Side-chain choices for a nanobody against a helix-turn-helix protein

The target is a helix-turn-helix protein from Eubacteriales, possibly one domain of a longer chain. Its site is mostly helical and mixes nonpolar and aromatic side chains with polar groups.

Target sequence: MENKFASRLKILRMSHRMTQDQVANYLGASRQAIANYEHGKRECGIDSLIMLSDLFGVTVDYLVGHSDEKN

Starting binder, a nanobody (VHH) of 124 residues: ELQLVESGGGLVQAGGSLTVSCAASGRTSSIKSMGWSRQAPGKERELVAGINSYGIIRYADSVKGRFTISRDNAKNTLYLQMNSLKPEDTAMYYCAALVVLDGRGYNRIFEYYWGQGTQVTVSG

In silico complex, binder last:
Amino acid sequence: MENKFASRLKILRMSHRMTQDQVANYLGASRQAIANYEHGKRECGIDSLIMLSDLFGVTVDYLVGHSDEKN
Amino acid sequence: ELQLVESGGGLVQAGGSLTVSCAASGRTSSIKSMGWSRQAPGKERELVAGINSYGIIRYADSVKGRFTISRDNAKNTLYLQMNSLKPEDTAMYYCAALVVLDGRGYNRIFEYYWGQGTQVTVSG
């Protein structure tokens, strides 16, 4: 299964002109954790998925690749 | 239309304590996160502490255990309590905020604001 979370997180972050450090600050995580998410090296927890859904205004289903519809 | 004004900087002896404040005014209800960054001469600006709209707090390793970030939502004021100060903490300290606005449809608008900074100088 393709890791759409990594690619979708990176695209959402860059399209909104956010740095990895700004996303990390919002999640309460390290910048390296965001880098690892975007490179597919780690997955975030459920709380972080919910916060990212709220930040970017997209569904959790979209973030994890269960749906291609953002909402 | 968000304004951030820092205050409370100054000169302090090594080992001492200091609290800096950041008063936010304007579009404060749309703030998703706030934080403190610092920049010493000849160095890149670094984030030292942050807090988000859920109350989740983050510290840089270099200040963990010594600095405490807090927020008074009624006054829209962010604080950084700095204890056990070292000469290497000398820097201009900047307050920053991420604002996210819901646009029509699914167009979110992201704005990032900085204040003018407050100088903290730690003498050995």

All structures and binding effects described here are computed predictions, not measurements. Numbering runs sequentially along each chain and follows no antibody scheme.

The starting binder uses all three binding loops. CDR1 meets target Tyr26, CDR2 reaches target residues including Gly28, Met51 and Asp54, and CDR3 covers a patch formed by target His16, Met18, Leu55 and Phe56. Each round edits the best design so far and is compared with it.

Round 1. Problem: What follows from Ile56Met/Leu98Arg/Gly105Leu, spread over CDR2 and CDR3? Solution: The predicted effect is strongly negative. Binder Ile56 originally rests against target Met51, Leu98 grazes target Met18 and Leu55, and Gly105 has no stable partner. The variant cannot be placed reliably, so its contacts are unknown. A charged arginine near nonpolar side chains may be costly, but no edit can be singled out. The starting design stays.

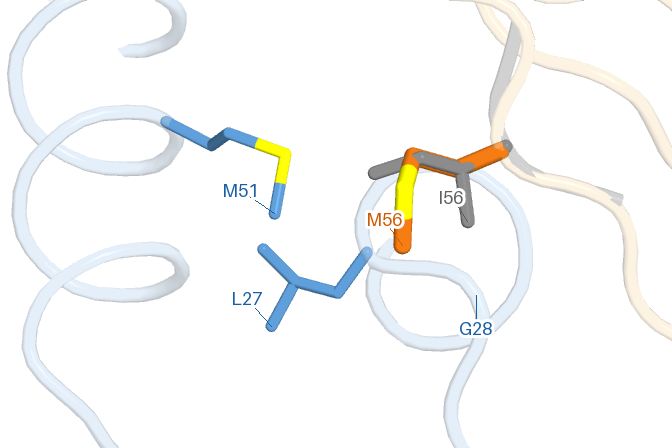
Ile56Met, with the variant laid onto the earlier design's pose, showing the old side chain in gray, the new one in orange and target Leu27, Gly28 and Met51 in blue. Dashes in these pictures mark polar contacts in a single prediction; the text goes by what most predictions agree on, which may be fewer bonds.

Round 2. Problem: How does the binder respond to Ser33Phe in CDR1? Solution: It is predicted to bind far better. Serine only brushes target Asn25 and Tyr26, whereas phenylalanine lies against both, probably covering helix surface that a small side chain leaves open. Elsewhere, binder Leu98 gains contact with target Met18, and binder Arg58 gives up its salt bridge to target Asp21. Ser33Phe is carried forward.

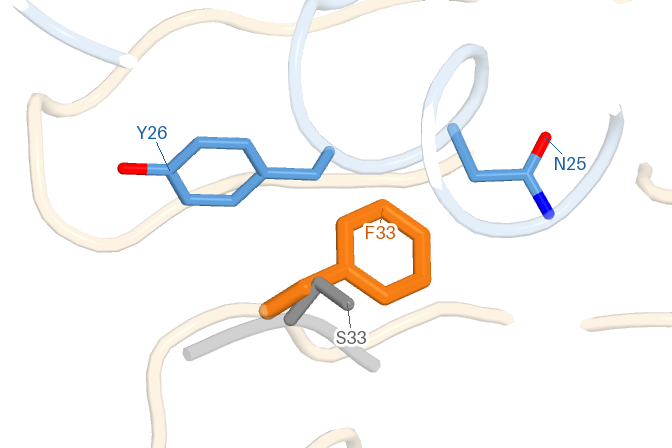
Ser33Phe beside target Asn25 and Tyr26.

Round 3. Problem: What does Phe33Asn/Tyr54Met/Phe110Asn do, with an edit in each loop? Solution: It is predicted to diminish binding greatly. Before the edits, binder Phe33 meets target Asn25 and Tyr26, Tyr54 meets target Met51 and Asp54, and Phe110 covers the patch around target Leu55. No dependable pose emerges afterward. Removing so much aromatic surface is a plausible cause, though the share of each edit is unknown. None is kept.

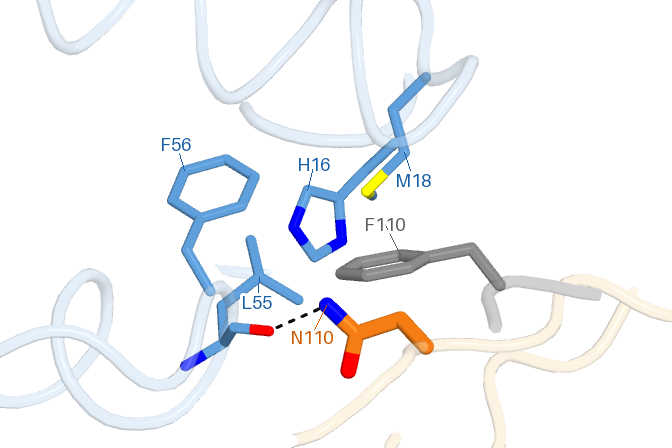
Phe110Asn with target His16, Met18, Leu55 and Phe56.

Round 4. Problem: How does Arg58Asn in CDR2 fare? Solution: The predicted effect is neutral. Arginine stretches along target Gly28, Ala29 and Ser30 and hydrogen-bonds to the Ala29 backbone. The shorter asparagine keeps only the Gly28 contact, which suggests that the longer reach along this target loop adds little. Binder Arg58 stays.

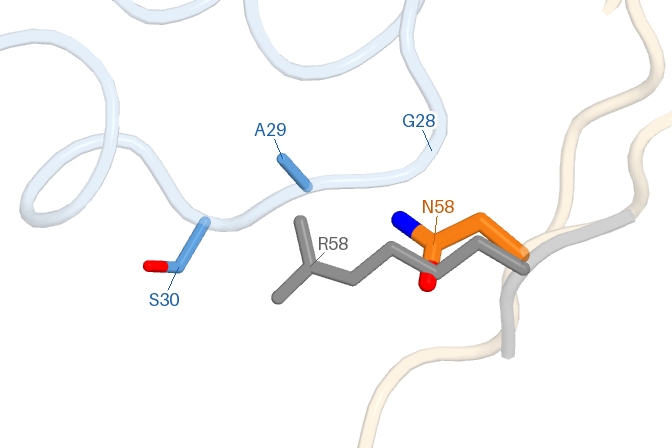
Arg58Asn next to target Gly28, Ala29 and Ser30.

Round 5. Problem: What should we expect from Phe33Ser/Arg58Asn/Tyr112Gln, again across all three loops? Solution: The variant is predicted to bind far worse. Binder Ser33 hardly reaches target Asn25 and Tyr26, Asn58 keeps only target Gly28, and Gln112 replaces packing against target Gln22 with a hydrogen bond. Rounds 2 and 4 make the lost Phe33 ring a likely cause, although Tyr112Gln may contribute. The edits are dropped.

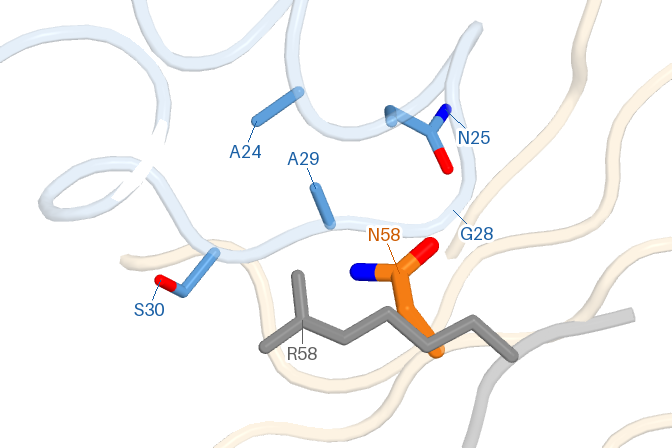
Arg58Asn with target Ala24, Asn25, Gly28, Ala29 and Ser30.

Round 6. Problem: What happens with Tyr54Asn in CDR2? Solution: The predicted effect is large and negative. Tyrosine lies against target Met51 and Asp54 and hydrogen-bonds to the latter, while asparagine makes only a glancing contact with Met51. Packing and hydrogen bond vanish together, so this round cannot tell us which matters more. Binder Tyr54 is retained.

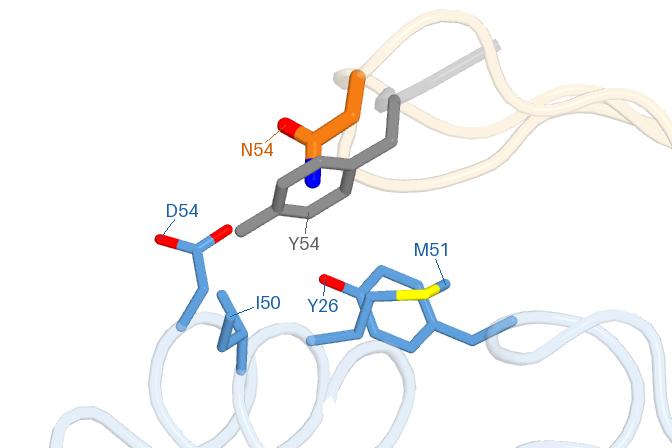
Tyr54Asn among target Tyr26, Ile50, Met51 and Asp54.

Round 7. Problem: Where does Tyr106Ala in CDR3 leave the design? Solution: It is predicted to bind about as well as before. Tyrosine leans on target Asn71, which alanine scarcely reaches. That residue ends the target chain, and chain ends are often mobile, so the contact may be worth little. The edit is not adopted.

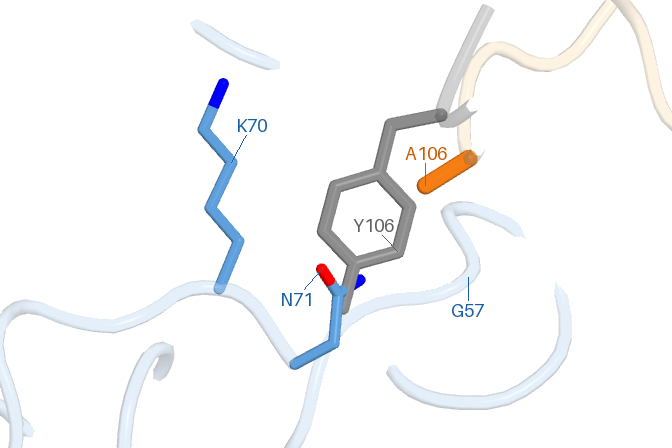
Tyr106Ala near target Gly57, Lys70 and Asn71.

Round 8. Problem: What is the effect of Phe110Ile, also in CDR3? Solution: The edit is predicted to boost binding. Isoleucine touches the same target residues as phenylalanine: His16, Met18, Leu55 and Phe56. Nearby, the backbone of binder Gly105 gains hydrogen bonds to target His16 and Phe56, and binder Leu98 reaches target Tyr26. Perhaps the smaller branched side chain lets the loop settle while still covering this largely nonpolar patch. Ile110 joins Phe33 in the best design so far.

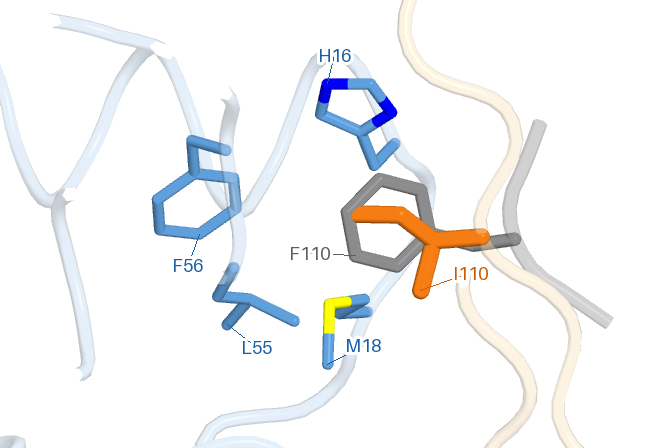
Phe110Ile against target His16, Met18, Leu55 and Phe56.

Round 9. Problem: With binder Ile110 in place, what does Phe33Ser do? Solution: The design is predicted to bind much worse. Serine contacts target Asn25 but lets go of Tyr26, and binder Tyr54 and Ile56 lose their respective links to target Asp54 and Met51. The ring seems to help seat CDR2 as well as making its own contacts. Phe33 stays.

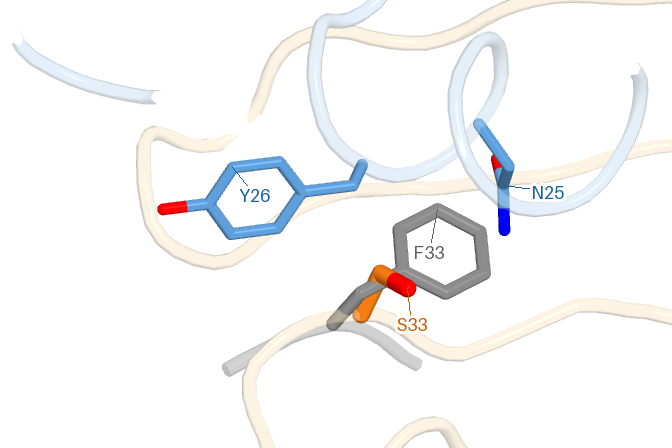
Phe33Ser beside target Asn25 and Tyr26.

Round 10. Problem: How does Arg108His in CDR3 compare? Solution: Predicted binding is essentially unchanged. Both residues hydrogen-bond to the backbone of target Asp54 and Leu55 and lie against target Phe56 and Gly57. Histidine adds a bond to the Gly57 backbone, while binder Gly105 loses its bonds to target His16 and Phe56. Donating hydrogen bonds may matter more here than carrying a full charge. Arg108 remains.

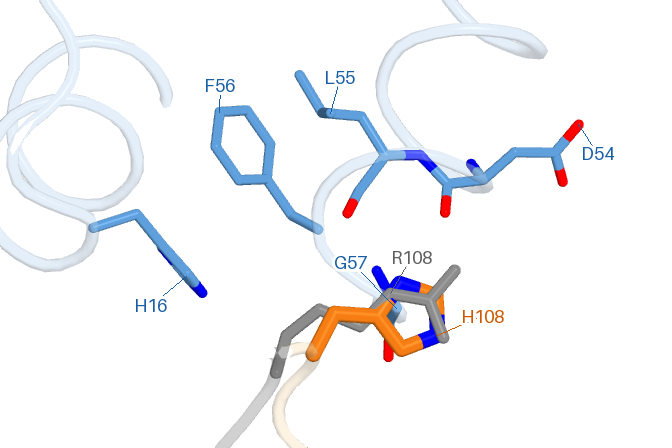
Arg108His with target His16, Asp54, Leu55, Phe56 and Gly57.

Round 11. Problem: What comes of Phe33Ile in CDR1? Solution: The predicted effect is sharply negative. Phenylalanine covers target Asn25 and Tyr26, but the isoleucine variant has no trustworthy pose from which to read contacts. Being nonpolar is apparently not enough, and a flat ring probably suits this surface better than a branched chain. The edit is set aside.

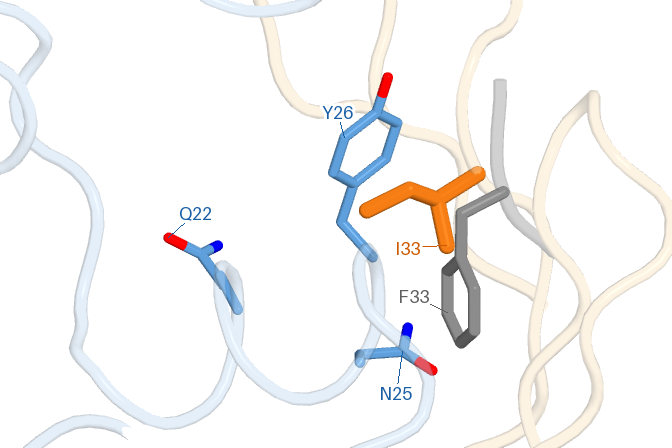
Phe33Ile near target Gln22, Asn25 and Tyr26.

Round 12. Problem: How does the design take Asn52Trp in CDR2? Solution: It is predicted to bind far worse. Tryptophan preserves a hydrogen bond to the backbone of target Tyr26 and adds packing against Tyr26 and Met51. However, binder Tyr54 loses both its contact with target Met51 and its bond to target Asp54, so the bulky ring appears to displace a useful neighbor. Asn52 is kept.

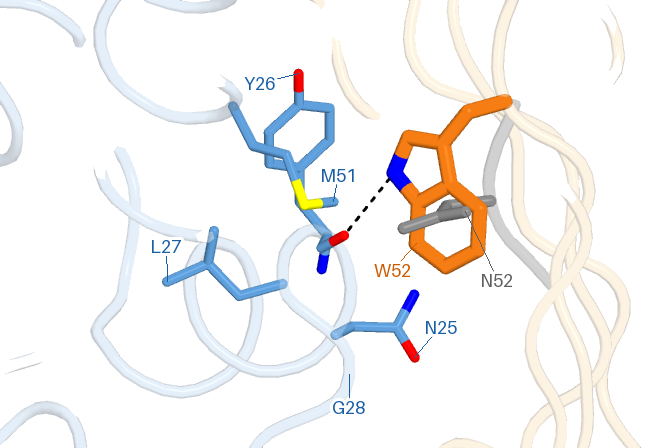
Asn52Trp among target Asn25, Tyr26, Leu27, Gly28 and Met51.

Round 13. Problem: What about Arg58Met in the same loop? Solution: The predicted effect is negligible. Methionine touches target Asn25 and Gly28, giving up arginine's contacts with target Ala29 and Ser30, and binder Gly105 loses backbone hydrogen bonds. As in round 4, neither arginine's charge nor its hydrogen bond seems necessary. The best design so far stands.

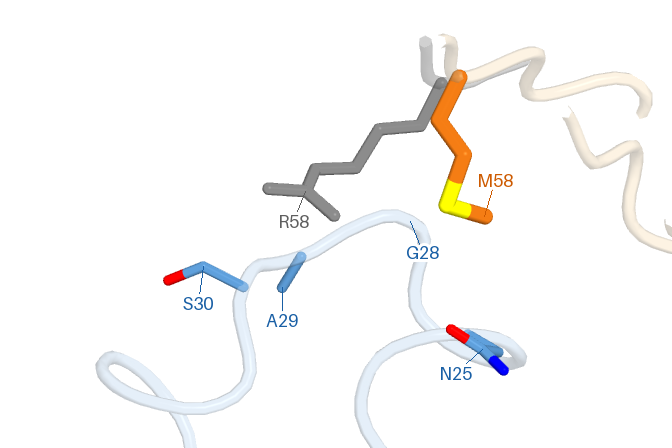
Arg58Met next to target Asn25, Gly28, Ala29 and Ser30.

Round 14. Problem: What results from Tyr54Val/Val100Met/Arg104Ala, in CDR2 and CDR3? Solution: The combination is predicted to diminish binding. Binder Val54 still meets target Met51 but cannot hydrogen-bond to target Asp54. Met100 presses on target Leu55, which valine only skims, and Ala104 loses arginine's contact with target Asn71. Binder Phe33 also slips off target Tyr26. This round alone cannot assign the cost, and no edit is retained.

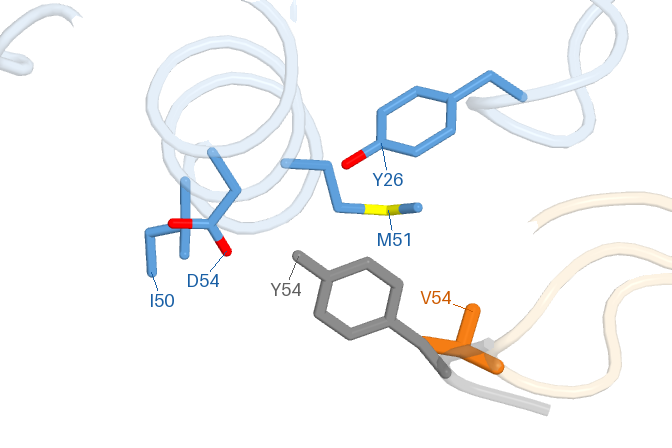
Tyr54Val with target Tyr26, Ile50, Met51 and Asp54.

Round 15. Problem: How does Leu98Tyr in CDR3 turn out? Solution: The predicted effect is strongly negative. Leucine sits against target Tyr26, whereas tyrosine meets target Gln22. Binder Ile110 loses target Met18, and binder Tyr112 loses a hydrogen bond to target Asn25. The larger side chain may crowd its neighbors, at a cost that new contacts elsewhere do not repay. Leu98 stays.

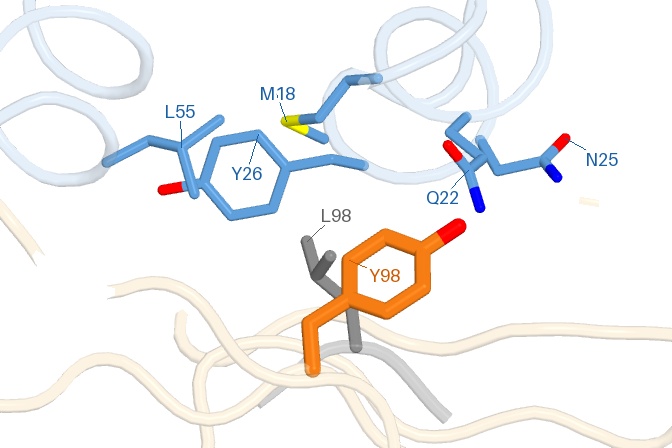
Leu98Tyr among target Met18, Gln22, Asn25, Tyr26 and Leu55.

Round 16. Problem: What does Gly105Tyr do, further along CDR3? Solution: Predicted binding holds roughly level. The glycine backbone hydrogen-bonds to target His16, Phe56 and Gly57, while tyrosine finds no lasting partner, and binder Tyr106 loses contacts too. These losses do not explain the outcome, unless this stretch of loop contributes little. The edit is not taken up.

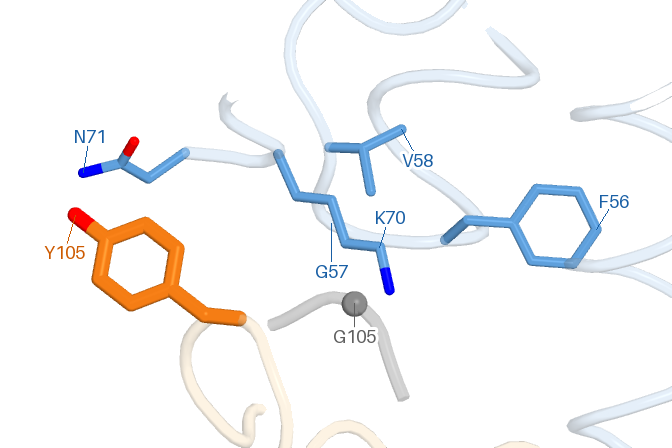
Gly105Tyr near target Phe56, Gly57, Val58, Lys70 and Asn71.

Round 17. Problem: What is the effect of Tyr54Val on its own? Solution: The variant is predicted to bind about equally well. Valine keeps the contact with target Met51 and loses the bond to target Asp54. Set beside asparagine in round 6, this suggests that nonpolar packing is the position's main job. It also points to Val100Met, Arg104Ala or their combination with Val54 as the cost in round 14. Tyr54 remains.

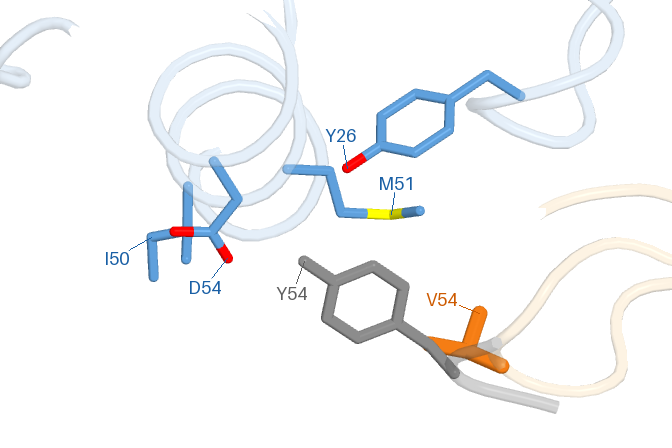
Tyr54Val beside target Tyr26, Ile50, Met51 and Asp54.

Round 18. Problem: How does Phe33Tyr/Arg58Asn/Asn107Gly fare, with an edit in each loop? Solution: The predicted effect is positive. Binder Tyr33 covers target Asn25 and Tyr26 as phenylalanine does, Asn58 keeps only target Gly28, and position 107 has no consistent target contact before or after. Binder Gly105 loses backbone hydrogen bonds. The contacts do not account for the gain, and no single edit can claim it. All three are carried forward.

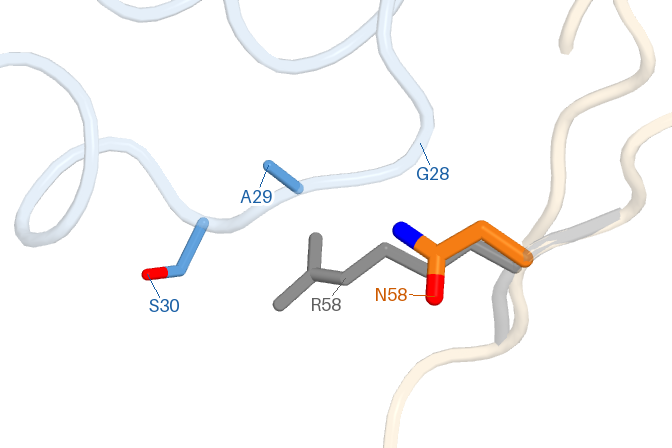
Arg58Asn alongside target Gly28, Ala29 and Ser30.

Round 19. Problem: What follows from Tyr33Ser/Asp102Pro/Gly107Arg, in CDR1 and CDR3? Solution: This variant is predicted to bind much worse. Binder Ser33 keeps target Asn25 but loses Tyr26, and CDR2 loses links to target Met51 and Asp54 as in round 9. Binder positions 102 and 107 hold no steady contact in either design. The missing ring is the likeliest cause, though a change in loop shape could contribute. The edits are discarded.

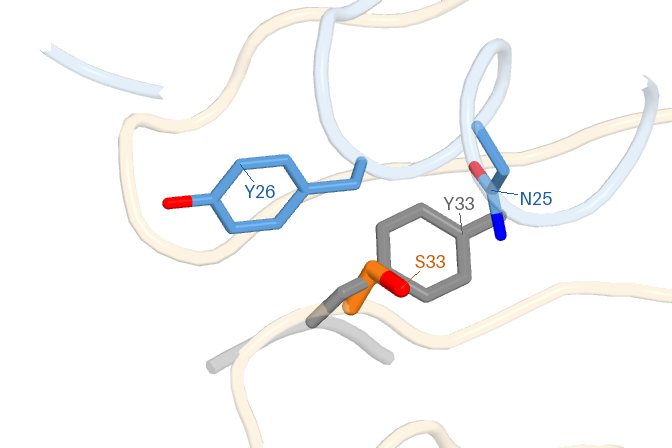
Tyr33Ser beside target Asn25 and Tyr26.

The best design overall comes from round 18. It differs from the start by Ser33Tyr/Arg58Asn/Asn107Gly/Phe110Ile, is predicted to bind far better, and has a confidently modelled interface.

Final sequence: ELQLVESGGGLVQAGGSLTVSCAASGRTSSIKYMGWSRQAPGKERELVAGINSYGIINYADSVKGRFTISRDNAKNTLYLQMNSLKPEDTAMYYCAALVVLDGRGYGRIIEYYWGQGTQVTVSG

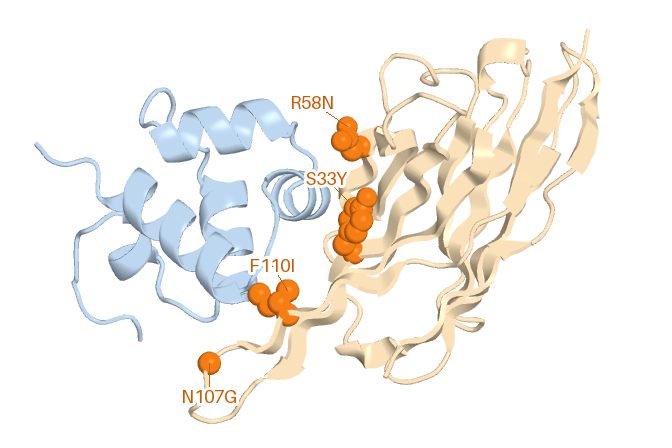
The whole final complex, with the target in pale blue, the binder in pale orange and the side chains that differ from the start as orange spheres.

What, then, does this target want from a binder? The predictions most clearly favor an aromatic ring, phenylalanine or tyrosine, at binder position 33 against target Asn25 and Tyr26. At binder position 110 they prefer isoleucine to phenylalanine over target His16, Met18, Leu55 and Phe56. At binder position 54 they favor nonpolar contact with target Met51, which either tyrosine or valine supplies.

Around these positions, the predictions favor keeping binder Asn52 on the backbone of target Tyr26 and binder Leu98 against target Met18 and Tyr26. Arginine and histidine serve about equally at binder position 108, bonding to the target backbone near Asp54, and binder positions 58, 105 and 106 tolerate the replacements tried. The choices to avoid in the binder are serine or isoleucine at 33, asparagine at 54, tryptophan at 52 and tyrosine at 98. Those last two bulky rings make new contacts in the models, but apparently at their neighbors' expense.